An arginine ends the target chain, placing a long, positively charged side chain at the tip of a strand. The target is a DUF4156 domain-containing protein from Polynucleobacter, and the binder is a nanobody, numbered sequentially rather than by an antibody scheme. Nothing here is measured: every structure and outcome is computed.

Target sequence: MKMVSHYLVVFLGLMLAACSTPVSQFGVYRQSDGTVGVHAPKDAKENEAQEVALEECKKEGKRTATILESRKTVNDRFPLTYIYLCR

Starting binder: QVQLVESGGGLVQAGGSLRLSCAASGFTSDNAVMHWYRQAPGKEREWVAAIALDIGITHYADSVKGRFTISRDNAKNTVYLQMNSLKPEDTAVYYCNVTEYYGGGRQLYYWGQGTQVTVSS

The predicted pose of the binder on its target:
């Protein structure tokens, strides 16, 4: 019983740690050409950044966010920056 | 089914020029983004340039700005990469990529087989 409980706790904890990055941890900005930039925190997945960009695109009445650029940075807090095209 | 075929690679002296082509066969969405990537021996694949097919917005990696130009011919379903002022560090296999919005926070990626560019000093 204790060994089963131990495995379930470890398994559940690992799945929670791997699932998502809170939206509040991303930086988001609009550019003058209508694109949306997203500063992604360490270990964030690209599809999580794309969802952040999509919500920003919706504020401008757009329906989609398609990746235009992916760039490595020297910033340890935001090692990747993505640029999305809103449509 | 979308297929991408790169062409135009070859051997060129430093300072020279090449034009790569990426011909798409099959249907590509009007709102797709076409990319060029490259991979040098022993290095990770790196992004080079992008063009949004419907509106023509272009973006470039800093290492190629001012030297490379991405363009499109939508009637031929073809994207070009004009590479000028080539340097030995531009030596790589160049890959064409199409990225489309899939929905639900996901994107679809289609890759070509690559074309070799070799720049000799």
């Amino acid at each position: 019983m204790k060994m089963v409980s131990h495995y379930l706790v470890v398994f559940l904890g690992l799945m929670l740690a791997a699932c998502s990055t809170p939206v509040s941890q991303f930086g988001v900005y609009r550019q003058s050409d209508g694109t949306v930039g997203v500063h992604a925190p360490k270990d964030a997945k690209e599809n999580e950044a794309q969802e952040v960009a999509l919500e920003e695109c919706k504020k401008e009445g757009k329906r989609t966010a398609t990746i235009l650029e992916s760039r490595k940075t020297v910033n340890d807090r935001f090692p990747l920056t993505y640029i999305y095209l809103c449509r | 089914q979308v297929q991408l075929v790169e062409s135009g690679g070859g051997l060129v002296q430093a300072g020279g020029s090449l034009r790569l082509s990426c011909a798409a066969s099959g249907f590509t969405s009007d709102n797709a983004v076409m990319h060029w990537y490259r991979q040098a021996p022993g290095k990770e694949r790196e992004w080079v340039a992008a063009i949004a097919l419907d509106i023509g917005i272009t973006h470039y990696a800093d290492s190629v700005k001012g030297r490379f130009t991405i363009s499109r011919d939508n009637a031929k379903n073809t994207v070009y990469l004009q590479m000028n002022s080539l340097k030995p560090e531009d030596t790589a296999v160049y890959y064409c990529n199409v990225t489309e919005y899939y929905g639900g926070g996901r994107q679809l990626y289609y890759w070509g087989q690559g074309t070799q560019v070799t720049v000799s000093s």

The starting design has no reliably modelled position on the target.

## Variant 1

Would changing Ile57 to Val in CDR2 make the binder better?

Prediction: Probably not; it looks worse. Valine is one carbon shorter, but neither version docks convincingly, so no contact explains the decline.

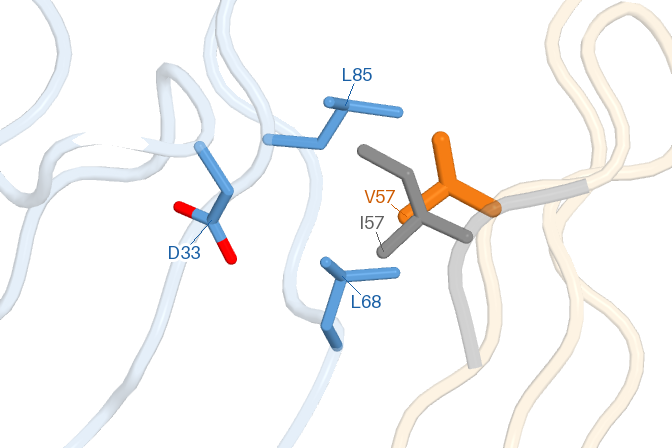
Ile57 to Val near target Asp33, Leu68 and Leu85, with the old side chain gray, the new one orange and target residues blue. The close-ups each come from a single predicted structure, whose polar contacts are dashed; a bond that most other predictions lack is treated as absent in the text.

## Variant 2

Is binding enhanced by Ala50 to Tyr in CDR2?

Prediction: No, it is diminished. A large aromatic ring replaces a methyl group. The binder's placement is uncertain before and after, leaving the cause unclear.

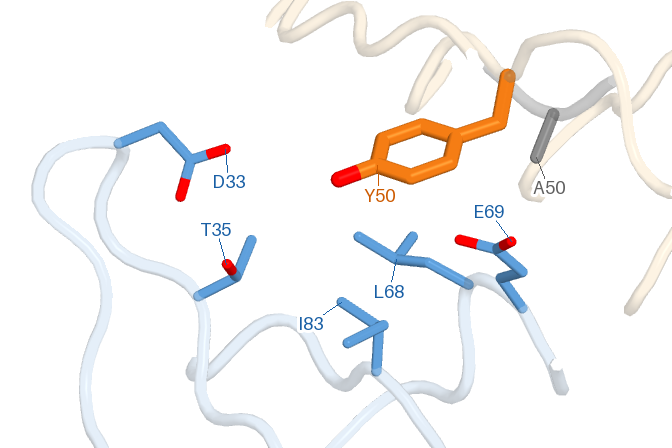
Ala50 to Tyr, with target Asp33, Thr35, Leu68, Glu69 and Ile83.

## Variant 3

Imagine the starting design with only Asn31 to Asp in CDR1. How would its affinity compare?

Prediction: It would be higher. A credible complex now emerges, with Asp31 resting against target Arg87 and hydrogen-bonding to it through the backbone. An acid suits an arginine neighbour, but no salt bridge appears, so charge is an uncertain explanation. Asp31 is carried forward.

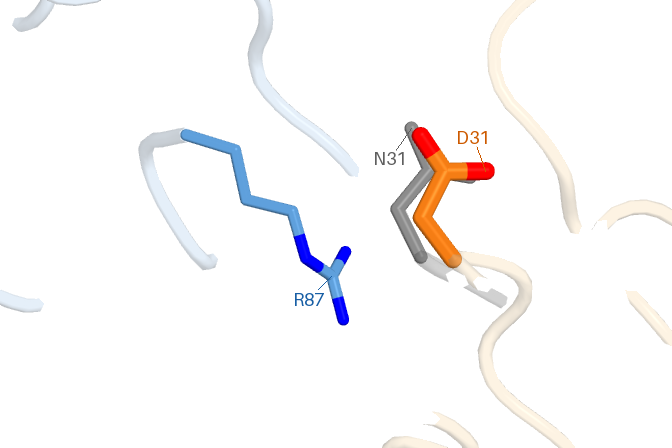
Asn31 to Asp, with target Arg87.

## Variant 4

Is Gln107 to Met in CDR3 bad news for binding?

Prediction: Yes, very bad news. Gln107 hydrogen-bonds to target Glu46 and the backbone of Ile67 while lying against Gln50, linking a helix and a strand. Methionine lacks the amide that makes those bonds, which probably explains why the complex is no longer well defined.

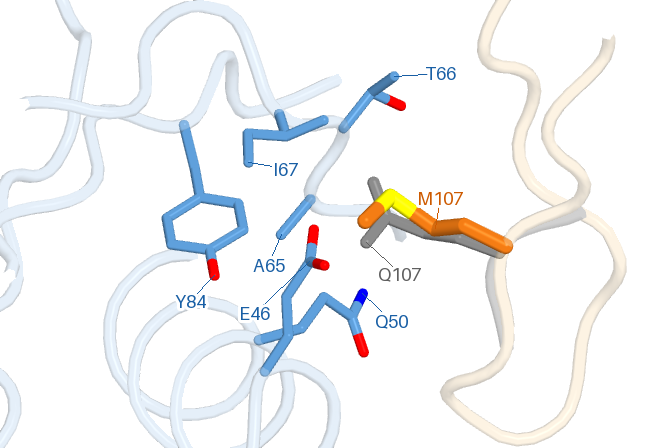
Gln107 to Met, with target Glu46, Gln50, Ala65, Thr66, Ile67 and Tyr84.

## Variant 5

Is Asp54 to Gly in CDR2 a favourable change?

Prediction: No, it is unfavourable. Asp54 forms a salt bridge with target Arg87. Glycine removes the charge and may loosen the loop, and the binder loses its reliable placement.

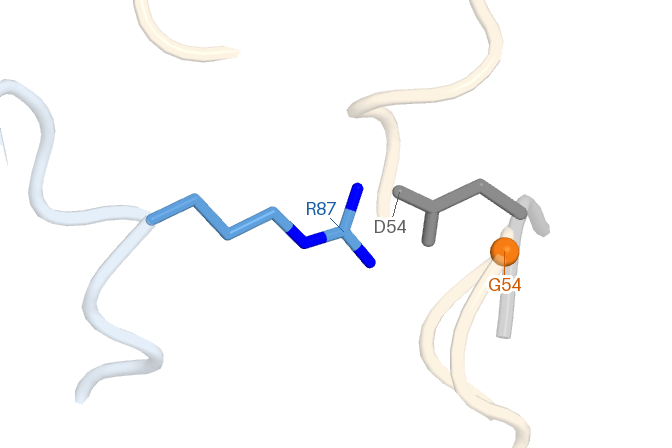
Asp54 to Gly, with target Arg87.

## Variant 6

Would Ala50 to Val make the binder better?

Prediction: Probably not; it looks far worse. The methyl of Ala50 sits against target Leu68. Valine is also hydrophobic, yet it yields no trustworthy complex, suggesting too little room for a branched side chain.

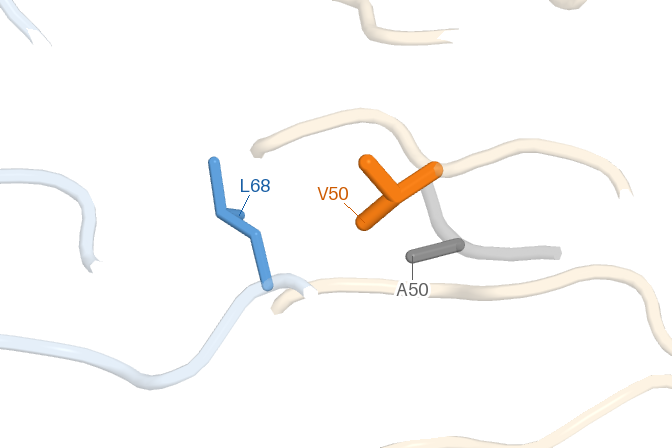
Ala50 to Val, with target Leu68.

## Variant 7

Is binding enhanced by Gly105 to Val in CDR3?

Prediction: No, it is greatly diminished. The backbone of Gly105 hydrogen-bonds to Gln50 on the target helix. With valine the docking becomes uncertain, perhaps because its bulk prevents such a close approach.

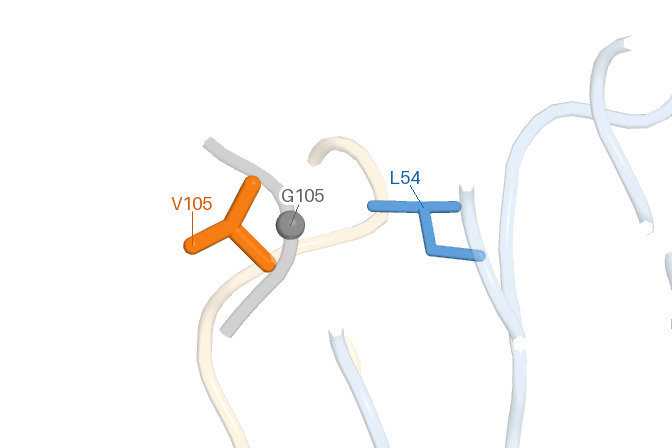
Gly105 to Val, with target Leu54.

## Variant 8

Imagine the best design so far with only Tyr101 to Asn in CDR3. How would its affinity compare?

Prediction: It would be much higher. Tyr101 leans on target Thr64. Asparagine keeps that contact and adds a hydrogen bond to Thr66, so a compact amide seems to suit these threonines better than a large ring. Asn101 joins Asp31 in the best design so far.

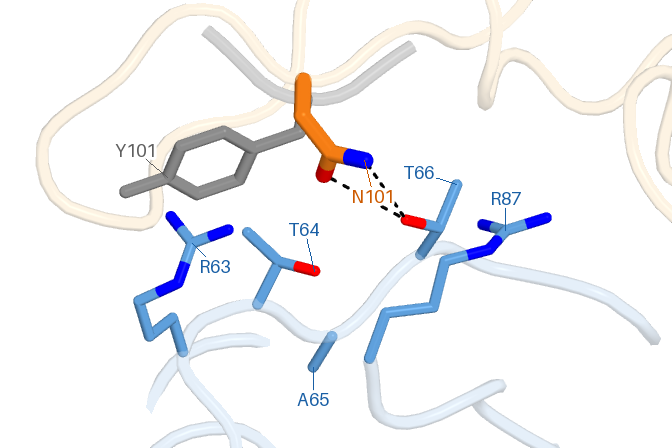
Tyr101 to Asn, with target Arg63, Thr64, Ala65, Thr66 and Arg87.

## Variant 9

Is Ala52 to Leu in CDR2 bad news for binding?

Prediction: Yes, very bad news. Ala52 only grazes target Leu85 and Arg87, whereas leucine presses against Leu68. Binder Gln107 gains a hydrogen bond to the backbone of target Ala65, but binder Asp31 stops resting on Arg87 and binder Ala50 leaves Leu68. The added bulk appears to displace useful neighbours.

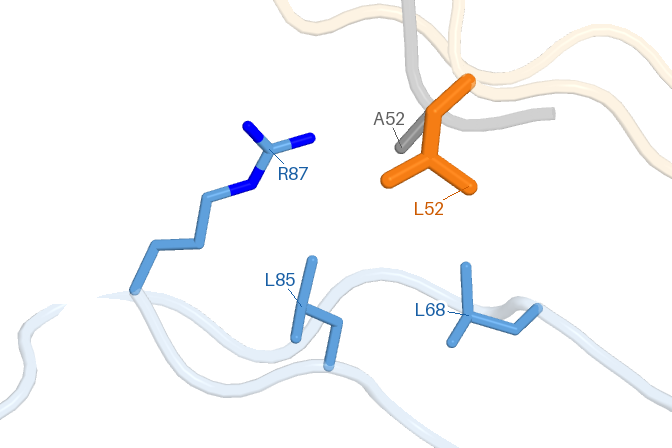
Ala52 to Leu, with target Leu68, Leu85 and Arg87.

## Variant 10

Is Ala50 to Ile a favourable change?

Prediction: No, it is strongly unfavourable. Alanine's contact with target Leu68 gives way to an unsettled complex. Tyrosine, valine and isoleucine all fare worse here, pointing to a tight limit on size.

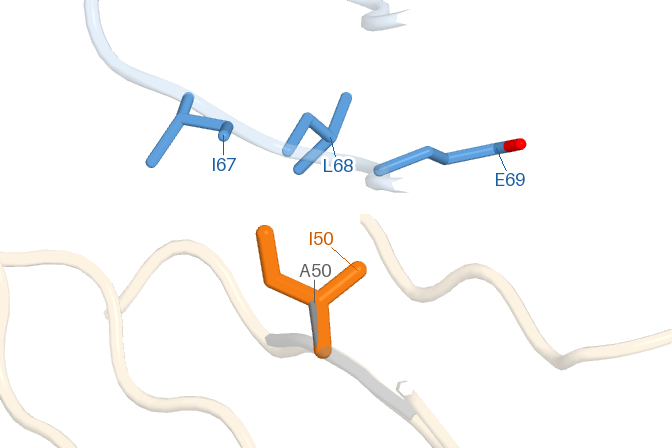
Ala50 to Ile, laid onto the earlier design's pose, with target Ile67, Leu68 and Glu69.

## Variant 11

Would Gly105 to Ile make the binder better?

Prediction: Probably not; it looks worse. The backbone hydrogen bond to target Gln50 disappears, and isoleucine merely brushes that residue. Like valine, it may hold the loop away from the helix.

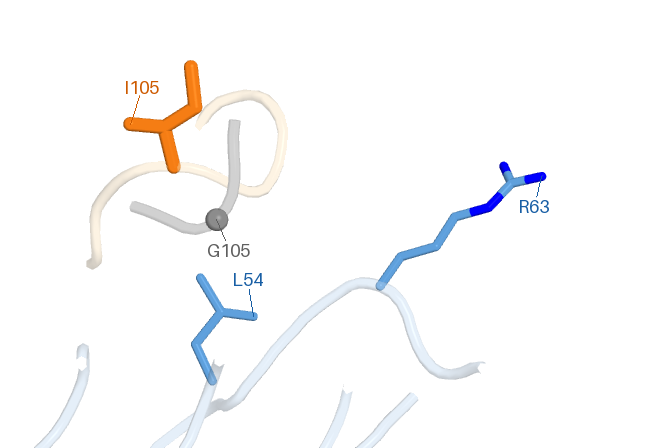
Gly105 to Ile, with target Leu54 and Arg63.

## Variant 12

Is binding enhanced by His35 to Trp in CDR1?

Prediction: No, it is greatly diminished. His35 hydrogen-bonds to the backbone of target Ile67 and nestles against Ile67 and Leu68. Tryptophan retains only a faint touch on Ile67, and binder His59 stops lying against target Glu69. The larger ring probably cannot fit where histidine meets the strand.

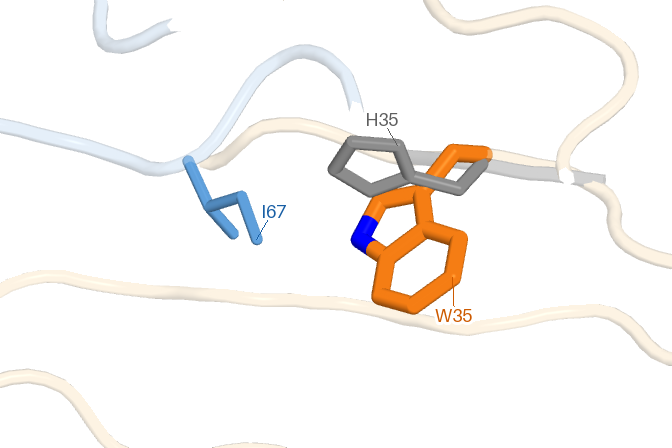
His35 to Trp, with target Ile67 and the old binder laid onto the new pose.

## Variant 13

Imagine the best design so far with only His59 to Leu in CDR2. How would its affinity compare?

Prediction: It would be much lower. His59 lies against target Leu68 and Glu69 and hydrogen-bonds to the glutamate. Leucine keeps only the Leu68 contact, and binder Ala50 loses its own contact with Leu68. This mixed hydrophobic and acidic patch seems to need a side chain that serves both parts.

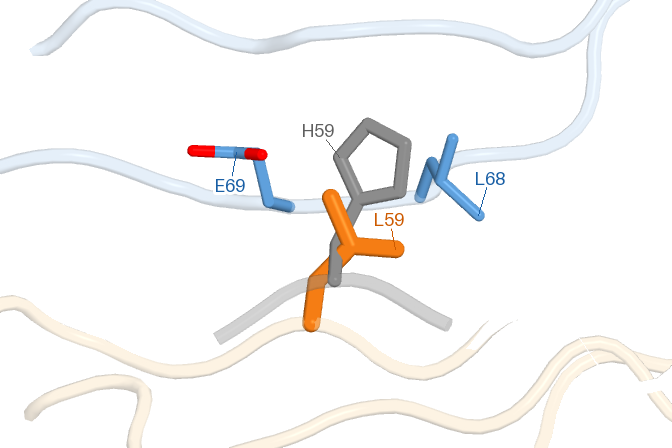
His59 to Leu, with target Leu68 and Glu69.

## Variant 14

Is Gly105 to Ala bad news for binding?

Prediction: It is neither good nor bad. Alanine preserves the backbone hydrogen bond to target Gln50, so there appears to be room for a methyl. With no clear gain, Gly105 stays.

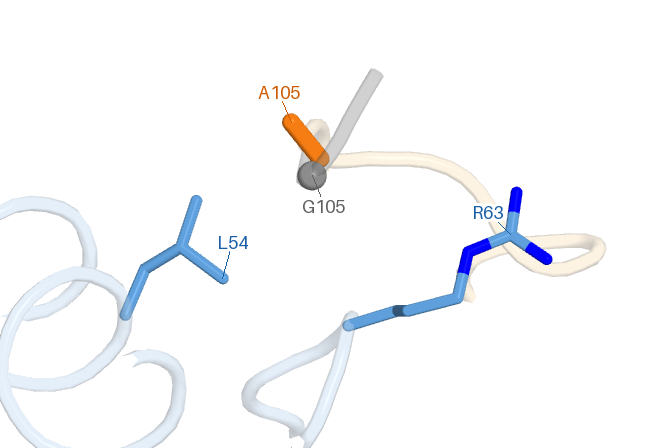
Gly105 to Ala, with target Leu54 and Arg63.

## Variant 15

Is Gly105 to Arg a favourable change?

Prediction: No, it is unfavourable. Arginine loses the backbone bond and only skims target Gln50 and Leu54. New hydrogen bonds from binder Asp31 to target Thr64, and from binder Asn101 to the backbone of target Ala65, do not compensate. Size seems to be the problem, since only alanine is tolerated among the replacements tried.

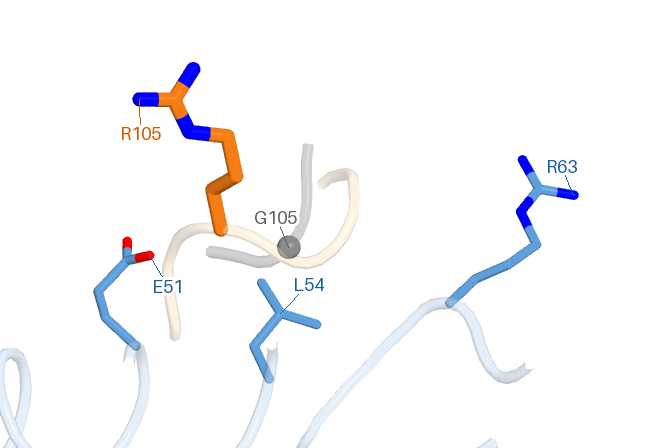
Gly105 to Arg, with target Glu51, Leu54 and Arg63.

## Variant 16

Would Tyr109 to Lys in CDR3 make the binder better?

Prediction: Probably, yes. Tyr109 rests against target Glu46 and hydrogen-bonds to it. Lysine forms a salt bridge instead, and a full positive charge plausibly suits this acid better than a neutral hydroxyl. Lys109 is carried forward with Asp31 and Asn101.

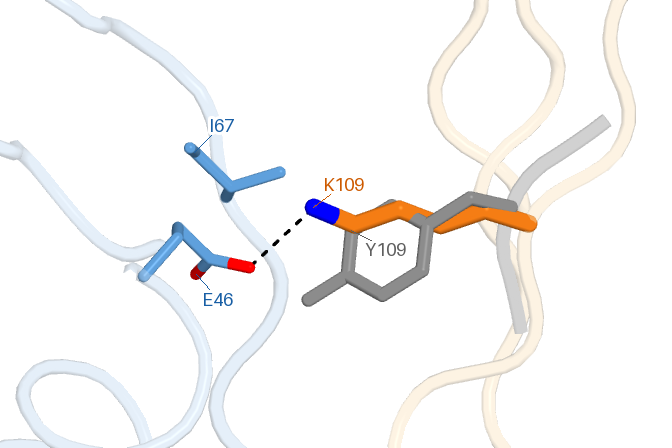
Tyr109 to Lys, with target Glu46 and Ile67.

## Variant 17

Is binding enhanced by Thr99 to Pro in CDR3?

Prediction: No, it is greatly diminished. Both residues contact target Ile67, but with proline, binder Gln107 loses its hydrogen bonds to target Glu46 and the Ile67 backbone. Proline restricts the backbone and lacks an amide hydrogen, so it may reshape the loop that positions Gln107.

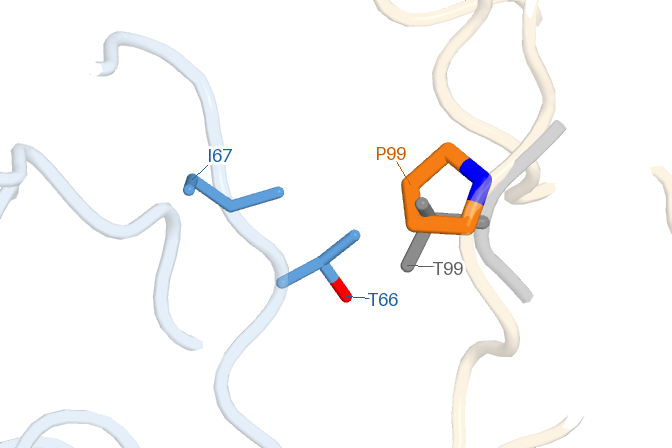
Thr99 to Pro, with target Thr66 and Ile67.

## Variant 18

Imagine the best design so far with only Asp31 to Asn, restoring the original residue. How would its affinity compare?

Prediction: It would be roughly unchanged. Asparagine rests on target Arg87 and makes the same backbone hydrogen bond, while binder Asn101 gains a bond to the backbone of target Ala65. Despite the earlier benefit of aspartate, its charge appears dispensable once Asn101 and Lys109 are present. Asp31 stays.

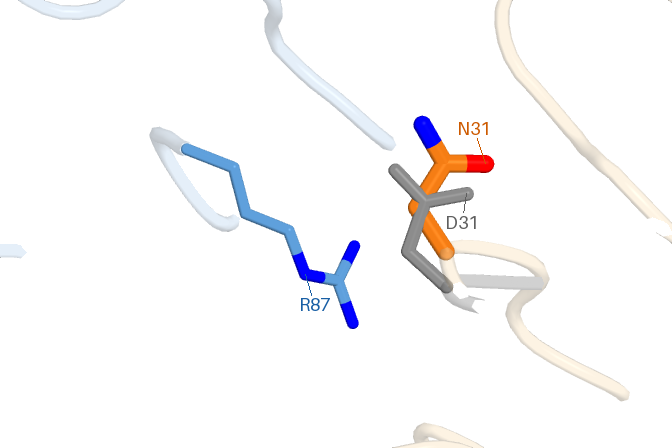
Asp31 to Asn, with target Arg87.

## What the predictions favour

The best design overall is variant 16, combining Asn31 to Asp, Tyr101 to Asn and Tyr109 to Lys. It is predicted to bind far better than the starting design, with a confidently modelled interface.

Final binder: QVQLVESGGGLVQAGGSLRLSCAASGFTSDDAVMHWYRQAPGKEREWVAAIALDIGITHYADSVKGRFTISRDNAKNTVYLQMNSLKPEDTAVYYCNVTENYGGGRQLKYWGQGTQVTVSS

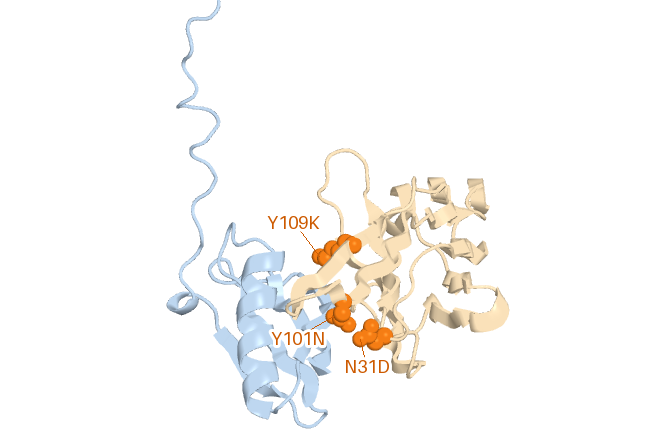
The whole final complex, with the target pale blue, the binder pale orange and the side chains that differ from the start as orange spheres.

The modelled interface centres on the target strand from Thr64 to Ser70. Around target Ile67 and Leu68, the predictions favour small binder residues at 50 and 52, histidine at 35 to bond with the strand's backbone, and histidine at 59 to reach Glu69. Binder Asn101 supplies a compact amide for target Thr64 and Thr66, while Thr99 contacts Ile67 and seems to support CDR3. Binder Val33, Trp47 and Ile55 add hydrophobic surface against target Thr66 and Leu68, Glu69 and Ser70, and Leu85 respectively, though none is tested by substitution.

On either side, the predictions favour polar partners. Target Arg87 takes an acid at binder position 54, with aspartate or asparagine at 31. On the helix, target Glu46 takes a positive charge at binder position 109 and an amide at 107, and Gln50 pairs with the backbone of glycine or alanine at 105.

The changes predicted to weaken binding, and so to avoid, are extra bulk at binder positions 35, 50, 52 and 105, proline at 99, and loss of the polar groups at 54, 59 and 107.